Mutations in a minibinder against an Alteromonadaceae interphotoreceptor retinoid-binding protein

The starting design is a 78-residue minibinder that lays a strand and a helix against its target, an interphotoreceptor retinoid-binding protein from Alteromonadaceae. All structures and outcomes here are computed rather than measured, and real binding may differ.

Target sequence: MIVNSFNKRGNNVLQMNSNMSRENSFWQRDISVYLNCRKHDIIMFATLFFLTTTTSFAQQNDVECVQLNNKMKLELIEELKTKINLNYVEIDKIPLIIKTLEAIKHNRAFANVKSRQDFTRFINNTLLRIDQHFSVSSNLKSSGAPLKESWSEKLARLDWGFERVEVSVNNIGLLRFWGFADLNETSKEVISNHMRAIENVDGLIIDLRDNGGGSAQTVQYISSYFLKGRQHLNTFYSRASDSFEEFYTDPAIDFPHLSQIPIVIIIGPKTFSAAEEFAYNFKHMSRAMVIGKTSKGGANPWRYFELQHGLRFAIPTAKAINPVTQSNWEGVGVQPHLYIELEDAEQKATELLVRKLHVKRSIINHNN

Starting binder: SRSVVELLNDDDDPDDEEERRRMPIRIRNVDDPDDYGDLTFNTADPSALPMLQDFFSADEAAQLGPFYDYFVVRRARR

The two are predicted to dock like this:
Amino acid sequence: MIVNSFNKRGNNVLQMNSNMSRENSFWQRDISVYLNCRKHDIIMFATLFFLTTTTSFAQQNDVECVQLNNKMKLELIEELKTKINLNYVEIDKIPLIIKTLEAIKHNRAFANVKSRQDFTRFINNTLLRIDQHFSVSSNLKSSGAPLKESWSEKLARLDWGFERVEVSVNNIGLLRFWGFADLNETSKEVISNHMRAIENVDGLIIDLRDNGGGSAQTVQYISSYFLKGRQHLNTFYSRASDSFEEFYTDPAIDFPHLSQIPIVIIIGPKTFSAAEEFAYNFKHMSRAMVIGKTSKGGANPWRYFELQHGLRFAIPTAKAINPVTQSNWEGVGVQPHLYIELEDAEQKATELLVRKLHVKRSIINHNN
Amino acid sequence: SRSVVELLNDDDDPDDEEERRRMPIRIRNVDDPDDYGDLTFNTADPSALPMLQDFFSADEAAQLGPFYDYFVVRRARR
């Protein structure tokens, strides 16, 4: 009996693009936050350039310098264990993580942790060795800080992520975009217009080297132009619902020529999330040759859970399961067929496609 | 024109796992020795060789096969 793996609106998996934007904000704040809470150790950064109002400056600093007594720290540890037990997607790793967190309660270095900043650093460094997607951070909603433009809002504002859509004199298309924008009627129109612009090319380069991912629905939509019929692209398992969501190409998108042409996909170390899914799917379906450098390795979507004391916890709650490999690219990235330096990758992709076209012409002429 | 596939120099036992997966080759035009291209294959990927047949001539693919098999066997002995 096939269990219905699709009763949740597929939007929970799509939150990966939002989480990527928040992840970048975390890295950008580390030095500033660290120095603000370390007045006794390091005072050289006390002259922060944010000379707004005294009230605004003081408010931001107070959020990160909140003191944690021993009771608060132990409560947070138990809360982390509970959230992981309920929500973490890699069930087999849960016992190790729970054991690790319990051991922290008796660690001498942890006994010396006295601030939220030091707590988050300690937990994050500890959990990094098991899964780099875990992150404890300040809950920005409680800080009163202005909300930043989301990843999906940025894509929509900047041409829905498309940077280059070109056809060369060799009749080879180039499609370069830096994200998979949310799928709606406007983005479908933009995407379909681009597909028509390359509809008659003899070969296609899809350049994902700077693509940070986005919507799984848009991965499905774009993939449907290059694959005939209804083909199984990917399955997402969600821990929260204990359910599976399957993604298939849409046979209503029927472009016979685009579904047959040779494709070279360029990937690199910045290629992430939904962009990795696209490359991984096409690679393992043998639909495209993948060239460049190993990608970043983010296959498991995460969600934020509120913790006490103004903290939040990012937990990977879902994972991709490729129907061909029964696996994904988490932690290892998408491996290219050919390792090519990125500065050479567009030229090499063109040469590979031209070579294939030359071989095709020679075969046709010989058989005359 | 015909091509010759040459295995470029490679460390027999590199320490780096990703480097052990690399098979550097040169594809050279027999009739013009200055007309060549260098590629580095990922030998840990079982789909790499079938994909080559779509982008290379049958003769080039036949020359690549033994090199690919050698790298797979060599690395498996580690």
């Amino acid at each position: 009996m096939i269990v219905n793996s699709f009763n949740k609106r597929g939007n929970n998996v799509l939150q990966m693009n939002s989480n990527m934007s928040r992840e970048n904000s975390f890295w950008q704040r580390d030095i500033s936050v660290y120095l603000n809470c370390r007045k006794h150790d390091i005072i050289m950064f006390a002259t922060l350039f944010f000379l707004t109002t005294t009230t605004s400056f003081a408010q931001q600093n107070d959020v990160e310098c909140v003191q944690l007594n021993n009771k608060m720290k132990l409560e947070l540890i138990e809360e982390l264990k509970t959230k992981i037990n309920l929500n973490y997607v890699e069930i087999d790793k849960i016992p190790l993580i729970i054991k690790t967190l319990e051991a922290i309660k008796h660690n001498r270095a942890f006994a010396n942790v006295k601030s939220r900043q030091d707590f988050t650093r300690f937990i994050n460094n500890t959990l990094l060795r098991i899964d780099q997607h875990f992150s404890v951070s300040s809950n920005l909603k409680s800080s009163g800080a202005p909300l930043k433009e989301s990843w999906s809002e940025k894509l929509a504002r900047l041409d829905w992520g498309f940077e280059r859509v070109e056809v060369s004199v060799n009749n080879i298309g180039l499609l370069r975009f830096w994200g998979f924008a949310d799928l709606n009627e406007t983005s479908k129109e933009v995407i379909s217009n681009h597909m028509r612009a390359i509809e008659n090319v003899d070969g296609l380069i899809i350049d994902l080297r700077d693509n940070g991912g986005g919507s799984a629905q848009t991965v499905q939509y774009i993939s449907s132009y290059f694959l005939k019929g209804r083909q199984h692209l990917n399955t997402f398992y969600s821990r929260a619902s204990d359910s599976f969501e399957e993604f298939y190409t849409d046979p209503a998108i029927d472009f016979p020529h685009l579904s047959q042409i040779p494709i070279v996909i360029i990937i690199g170390p910045k290629t992430f999330s939904a962009a990795e899914e696209f490359a991984y799917n096409f690679k393992h379906m043998s639909r495209a040759m993948v060239i460049g450098k190993t990608s970043k390795g983010g296959a498991n979507p995460w969600r934020y859970f509120e913790l006490q004391h103004g903290l939040r916890f990012a937990i990977p709650t879902a994972k991709a399961i490729n129907p061909v490999t029964q696996s994904n690219w988490e932690g290892v990235g998408v491996q290219p067929h050919l390792y090519i330096e990125l500065e050479d990758a567009e030229q090499k992709a063109t040469e590979l496609l031209v070579r294939k076209l030359h071989v095709k012409r020679s075969i046709i002429n010989h058989n005359n | 024109s015909r091509s010759v596939v040459e295995l470029l120099n490679d460390d027999d036992d590199p320490d780096d796992e990703e480097e052990r997966r690399r098979m550097p080759i040169r594809i050279r035009n027999v009739d013009d020795p200055d007309d060549y291209g260098d590629l580095t294959f990922n030998t840990a990927d079982p789909s790499a060789l079938p994909m080559l047949q779509d982008f290379f001539s049958a003769d080039e693919a036949a020359q690549l096969g033994p090199f690919y098999d050698y790298f797979v066997v060599r690395r498996a002995r580690r």

The binder's third strand forms backbone hydrogen bonds through T40 and N42 to target Y339 and H337. Its second helix rests M51 and F55 on the surface around target M289, while binder D45 and E60 form salt bridges with target K283 and R355. Throughout, residues numbered above 78 belong to the target.

Binder D54, in the second helix, hydrogen-bonds through its backbone to target K356. What does D54→S do?

The design ranks higher and becomes the incumbent, the best so far and the basis for further mutations. Serine keeps the backbone bond, while binder F56 loses contact with target L352. These contacts do not explain the gain.

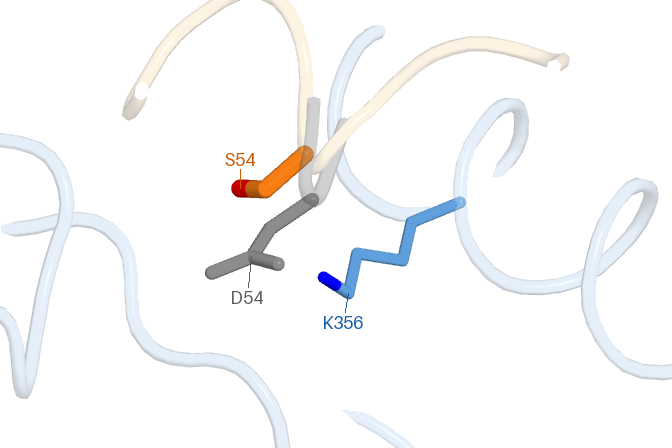
D54→S beside target K356, with the old side chain in gray, the new one in orange and target residues in blue. Throughout, dashed lines are the polar contacts of just the one model drawn; the text follows the consensus of the predictions, so the two can differ.

On the third strand, binder F41 leans against target L338. How does the smaller, more polar side chain of F41→T fare?

It ranks far lower, and the incumbent stays. No reliable bound arrangement is predicted, so there are no new contacts to inspect. Threonine may offer too little nonpolar surface to cover the target leucine.

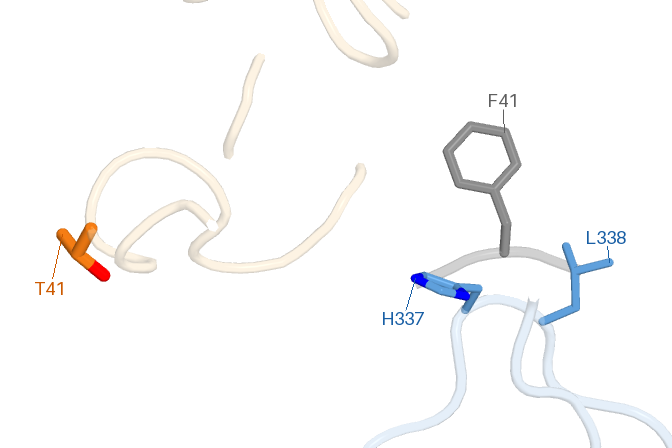
F41→T laid onto the incumbent's pose, near target H337 and L338.

And what of F41→N, which replaces the same ring beside target L338 with an amide?

This is computed to be strongly unfavorable and is dropped. Again the binder cannot be placed with confidence. Both results suggest that a polar group is a poor partner for L338, whose side chain offers no hydrogen bonds.

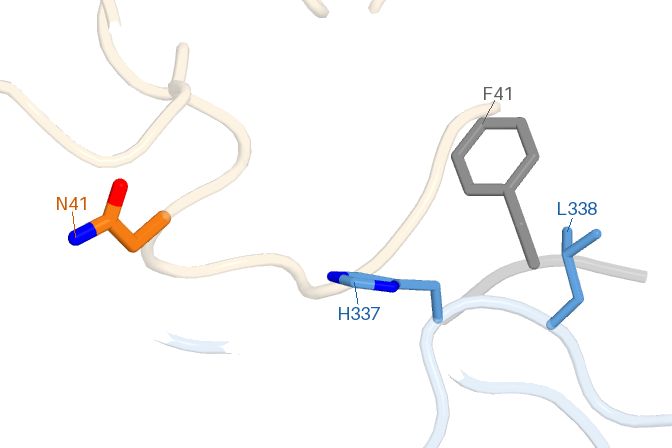
F41→N superimposed on the incumbent, with target H337 and L338.

Binder D45 reaches from a loop to pair with the positive charge of target K283. What happens with the neutral ring of D45→Y?

The mutation is expected to hurt badly, so aspartate stays. The prediction settles on no dependable pose. Tyrosine cannot form the salt bridge, and its bulk may also be hard to accommodate.

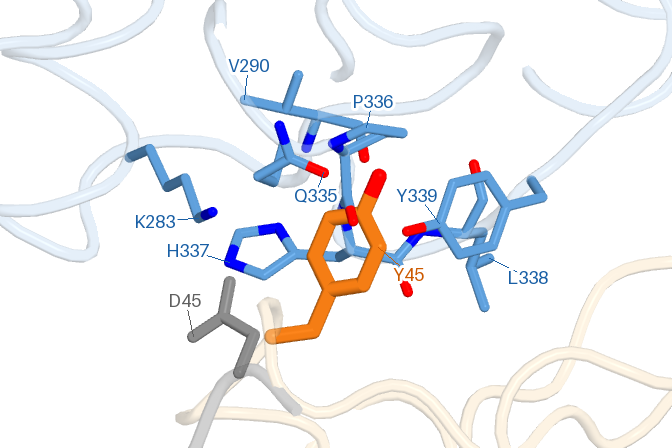
D45→Y laid onto the incumbent's pose, among target K283, V290 and Q335 through Y339.

Binder S57, in the loop after the second helix, only grazes target V359. Does removing its hydroxyl with S57→A matter?

The ranking hardly moves, and the incumbent keeps serine. Alanine brushes V359 just as lightly, which suggests that the hydroxyl contributes little to the interface.

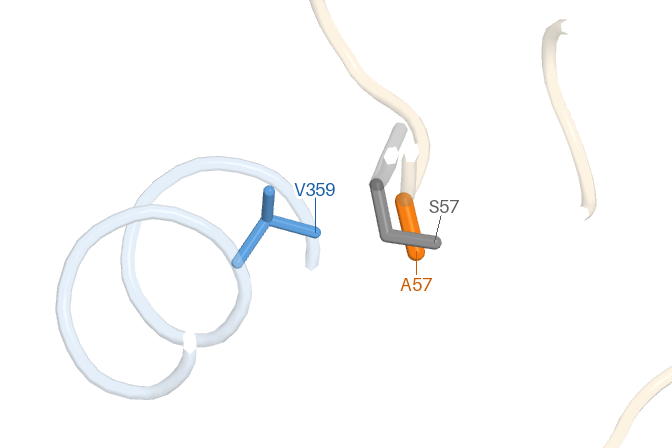
S57→A next to target V359.

Back at binder D45 and its salt bridge to target K283, what comes of D45→W?

The design ranks far lower and is set aside, with no trustworthy placement on the target. Tyrosine and tryptophan both remove the charge and add bulk, so these designs cannot tell us which change costs more.

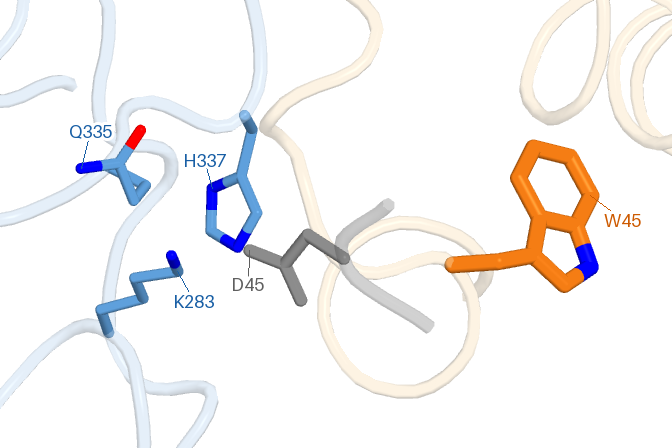
D45→W superimposed on the incumbent, near target K283, Q335 and H337.

From the second helix, binder M51 spreads over target S286, A288, M289 and H337. How does M51→I, one nonpolar residue for another, compare?

It is computed to be highly unfavorable, and methionine remains. Isoleucine touches M289 and H337 but misses S286 and A288. Elsewhere, binder L39 leaves target L338, while binder D35 gains a salt bridge to R355 and binder Y36 meets K348 and R355. Methionine's long, flexible chain probably reaches where a shorter, branched one cannot.

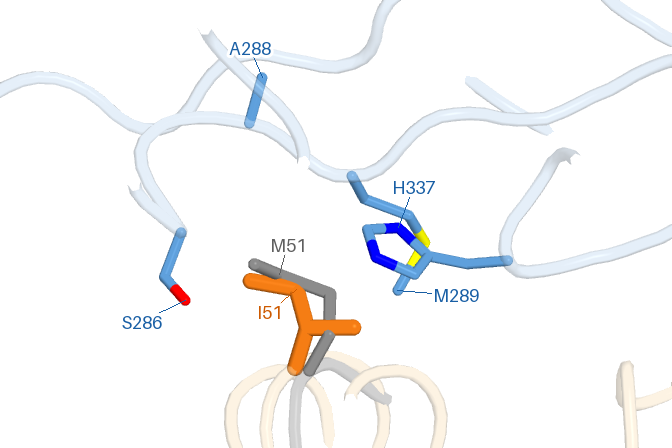
M51→I with target S286, A288, M289 and H337.

Binder G37, on the third strand, has no side chain and scarcely meets target K348. What follows from G37→I?

This mutation is expected to help, and it joins S54 in the incumbent. Isoleucine lies against K348, L352 and R355 on a target helix. Binder F56 regains L352, and binder D35 replaces E60 as the salt-bridge partner of R355. The likely benefit comes from covering the leucine and the hydrocarbon stems of the two basic residues, with a side chain that also suits a strand.

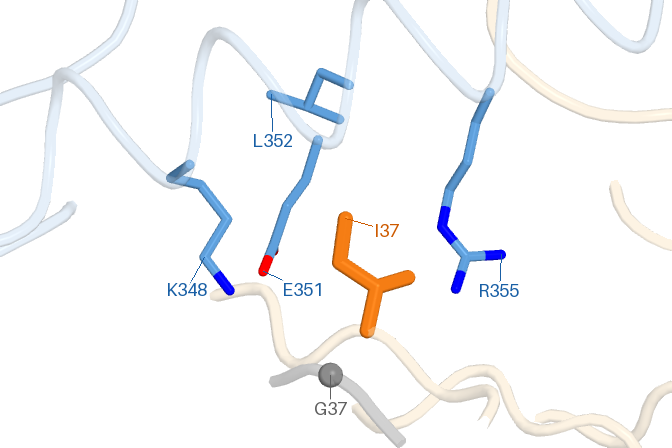
G37→I facing target K348, E351, L352 and R355.

Binder F56, in a loop, now rests on target L352 and R355. What is the effect of F56→L?

The design ranks about level with the incumbent and is not adopted. Leucine gives up both contacts and just skims V359. Meanwhile binder I37 adds contact with target E351, and R355 pairs with binder E60 instead of D35. Perhaps I37 covers this patch well enough to make the ring dispensable.

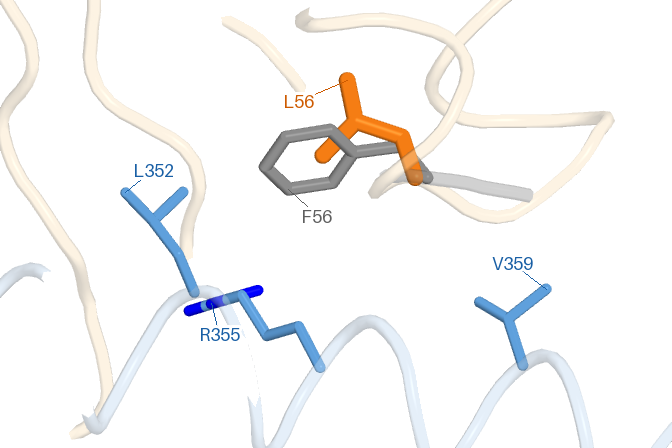
F56→L near target L352, R355 and V359.

Binder I37 touches target K348, L352 and R355, with E351 nearby. How does the long, charged side chain of I37→R do here?

It ranks far lower, so isoleucine is retained. Arginine loses that packing and brings its positive charge close to R355. Binder D35, D38 and L39 also lose contacts, although L52, S54 and E60 gain some. Charge repulsion and lost nonpolar contact plausibly share the blame.

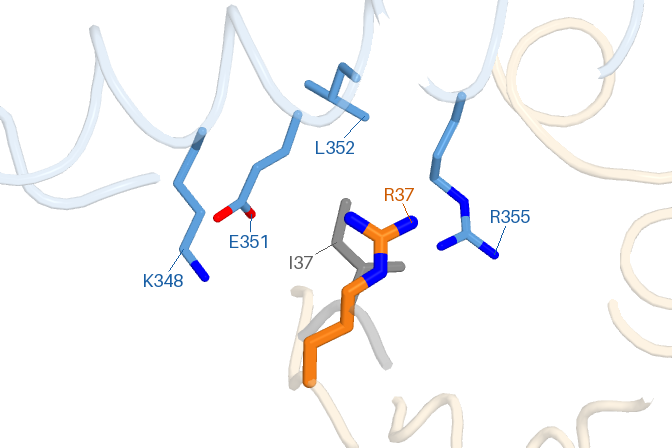
I37→R among target K348, E351, L352 and R355.

Binder F55, in the second helix, nestles among target V264, M289, L352 and K356. What does the added hydroxyl of F55→Y change?

The computed effect is roughly neutral, and phenylalanine stays. Tyrosine touches the same residues, suggesting that the shared ring does the work and the hydroxyl is merely tolerated.

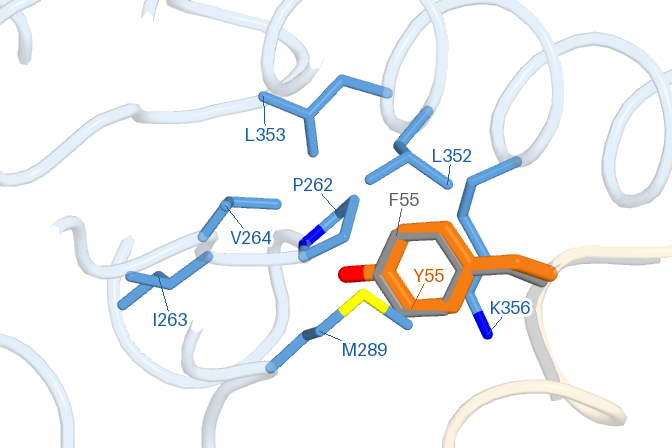
F55→Y with surrounding target residues, including V264, M289, L352 and K356.

On the second strand, binder R22 lies against target Y339. Where does R22→H leave the design?

It ranks about the same, leaving the incumbent in place. Histidine also meets Y339, and binder I37 picks up target E351. This contact apparently does not depend on arginine's length or full charge.

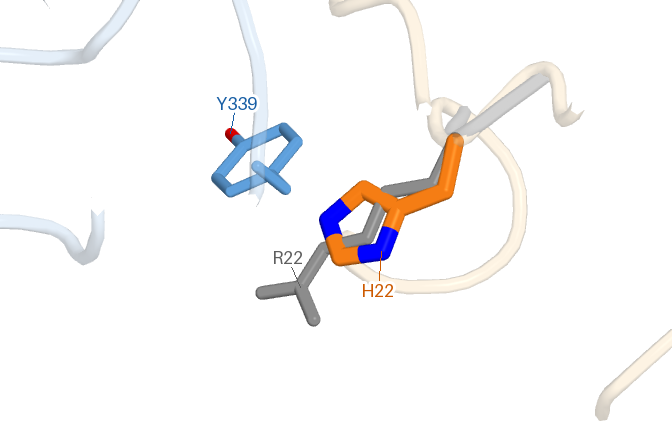
R22→H beside target Y339.

Binder F41 still sits against target L338. What if F41→L trades its aromatic ring for an aliphatic chain?

The mutation is computed to be favorable and is kept. Leucine maintains the contact with L338. Taken with the threonine and asparagine designs, this points to a need for a nonpolar side chain, though not necessarily a ring. Leucine may fit more comfortably, but the shared contact does not explain its advantage.

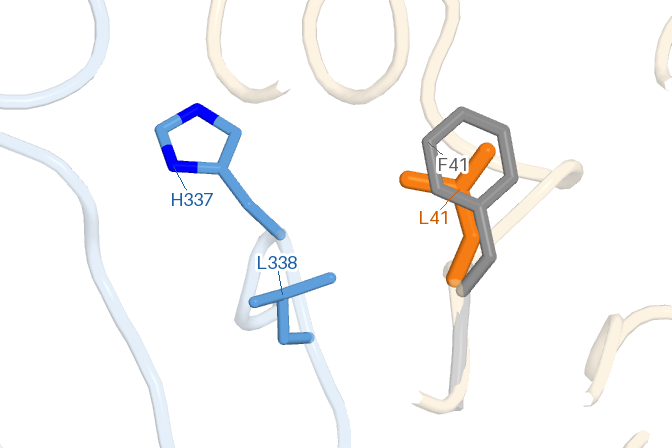
F41→L with target H337 and L338.

The best design overall carries D54→S, G37→I and F41→L. It ranks far higher than the start, and its interface is predicted with confidence.

Final binder: SRSVVELLNDDDDPDDEEERRRMPIRIRNVDDPDDYIDLTLNTADPSALPMLQSFFSADEAAQLGPFYDYFVVRRARR

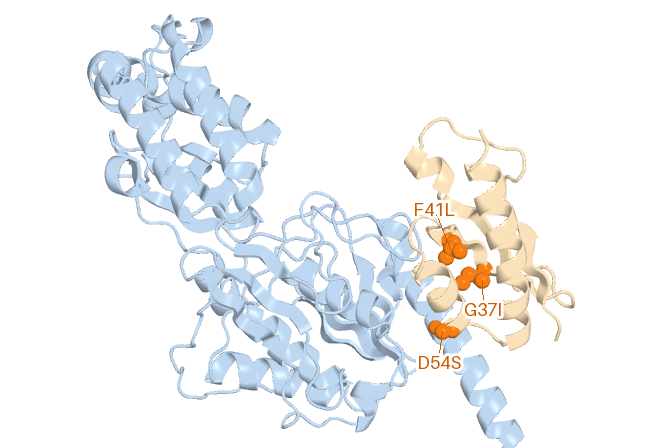
The final complex, with the target in pale blue, the binder in pale orange and the side chains that differ from the start as orange spheres.

What, then, does this target want? The predictions favor a binder strand that pairs through T40 and N42 with target Y339 and H337 and carries nonpolar side chains: isoleucine at 37 against K348, L352 and R355, and leucine at 41 against L338. They also favor aspartate at 45 opposite K283, a long, flexible methionine at 51 reaching S286 and A288, and serine over aspartate at 54. Either phenylalanine or tyrosine serves at 55, and positions 22, 56 and 57 tolerate the mutations tried. The changes expected to hurt, and so to avoid, are small polar residues at 41, bulky aromatics at 45, branched isoleucine at 51 and a positive charge at 37 beside target R355.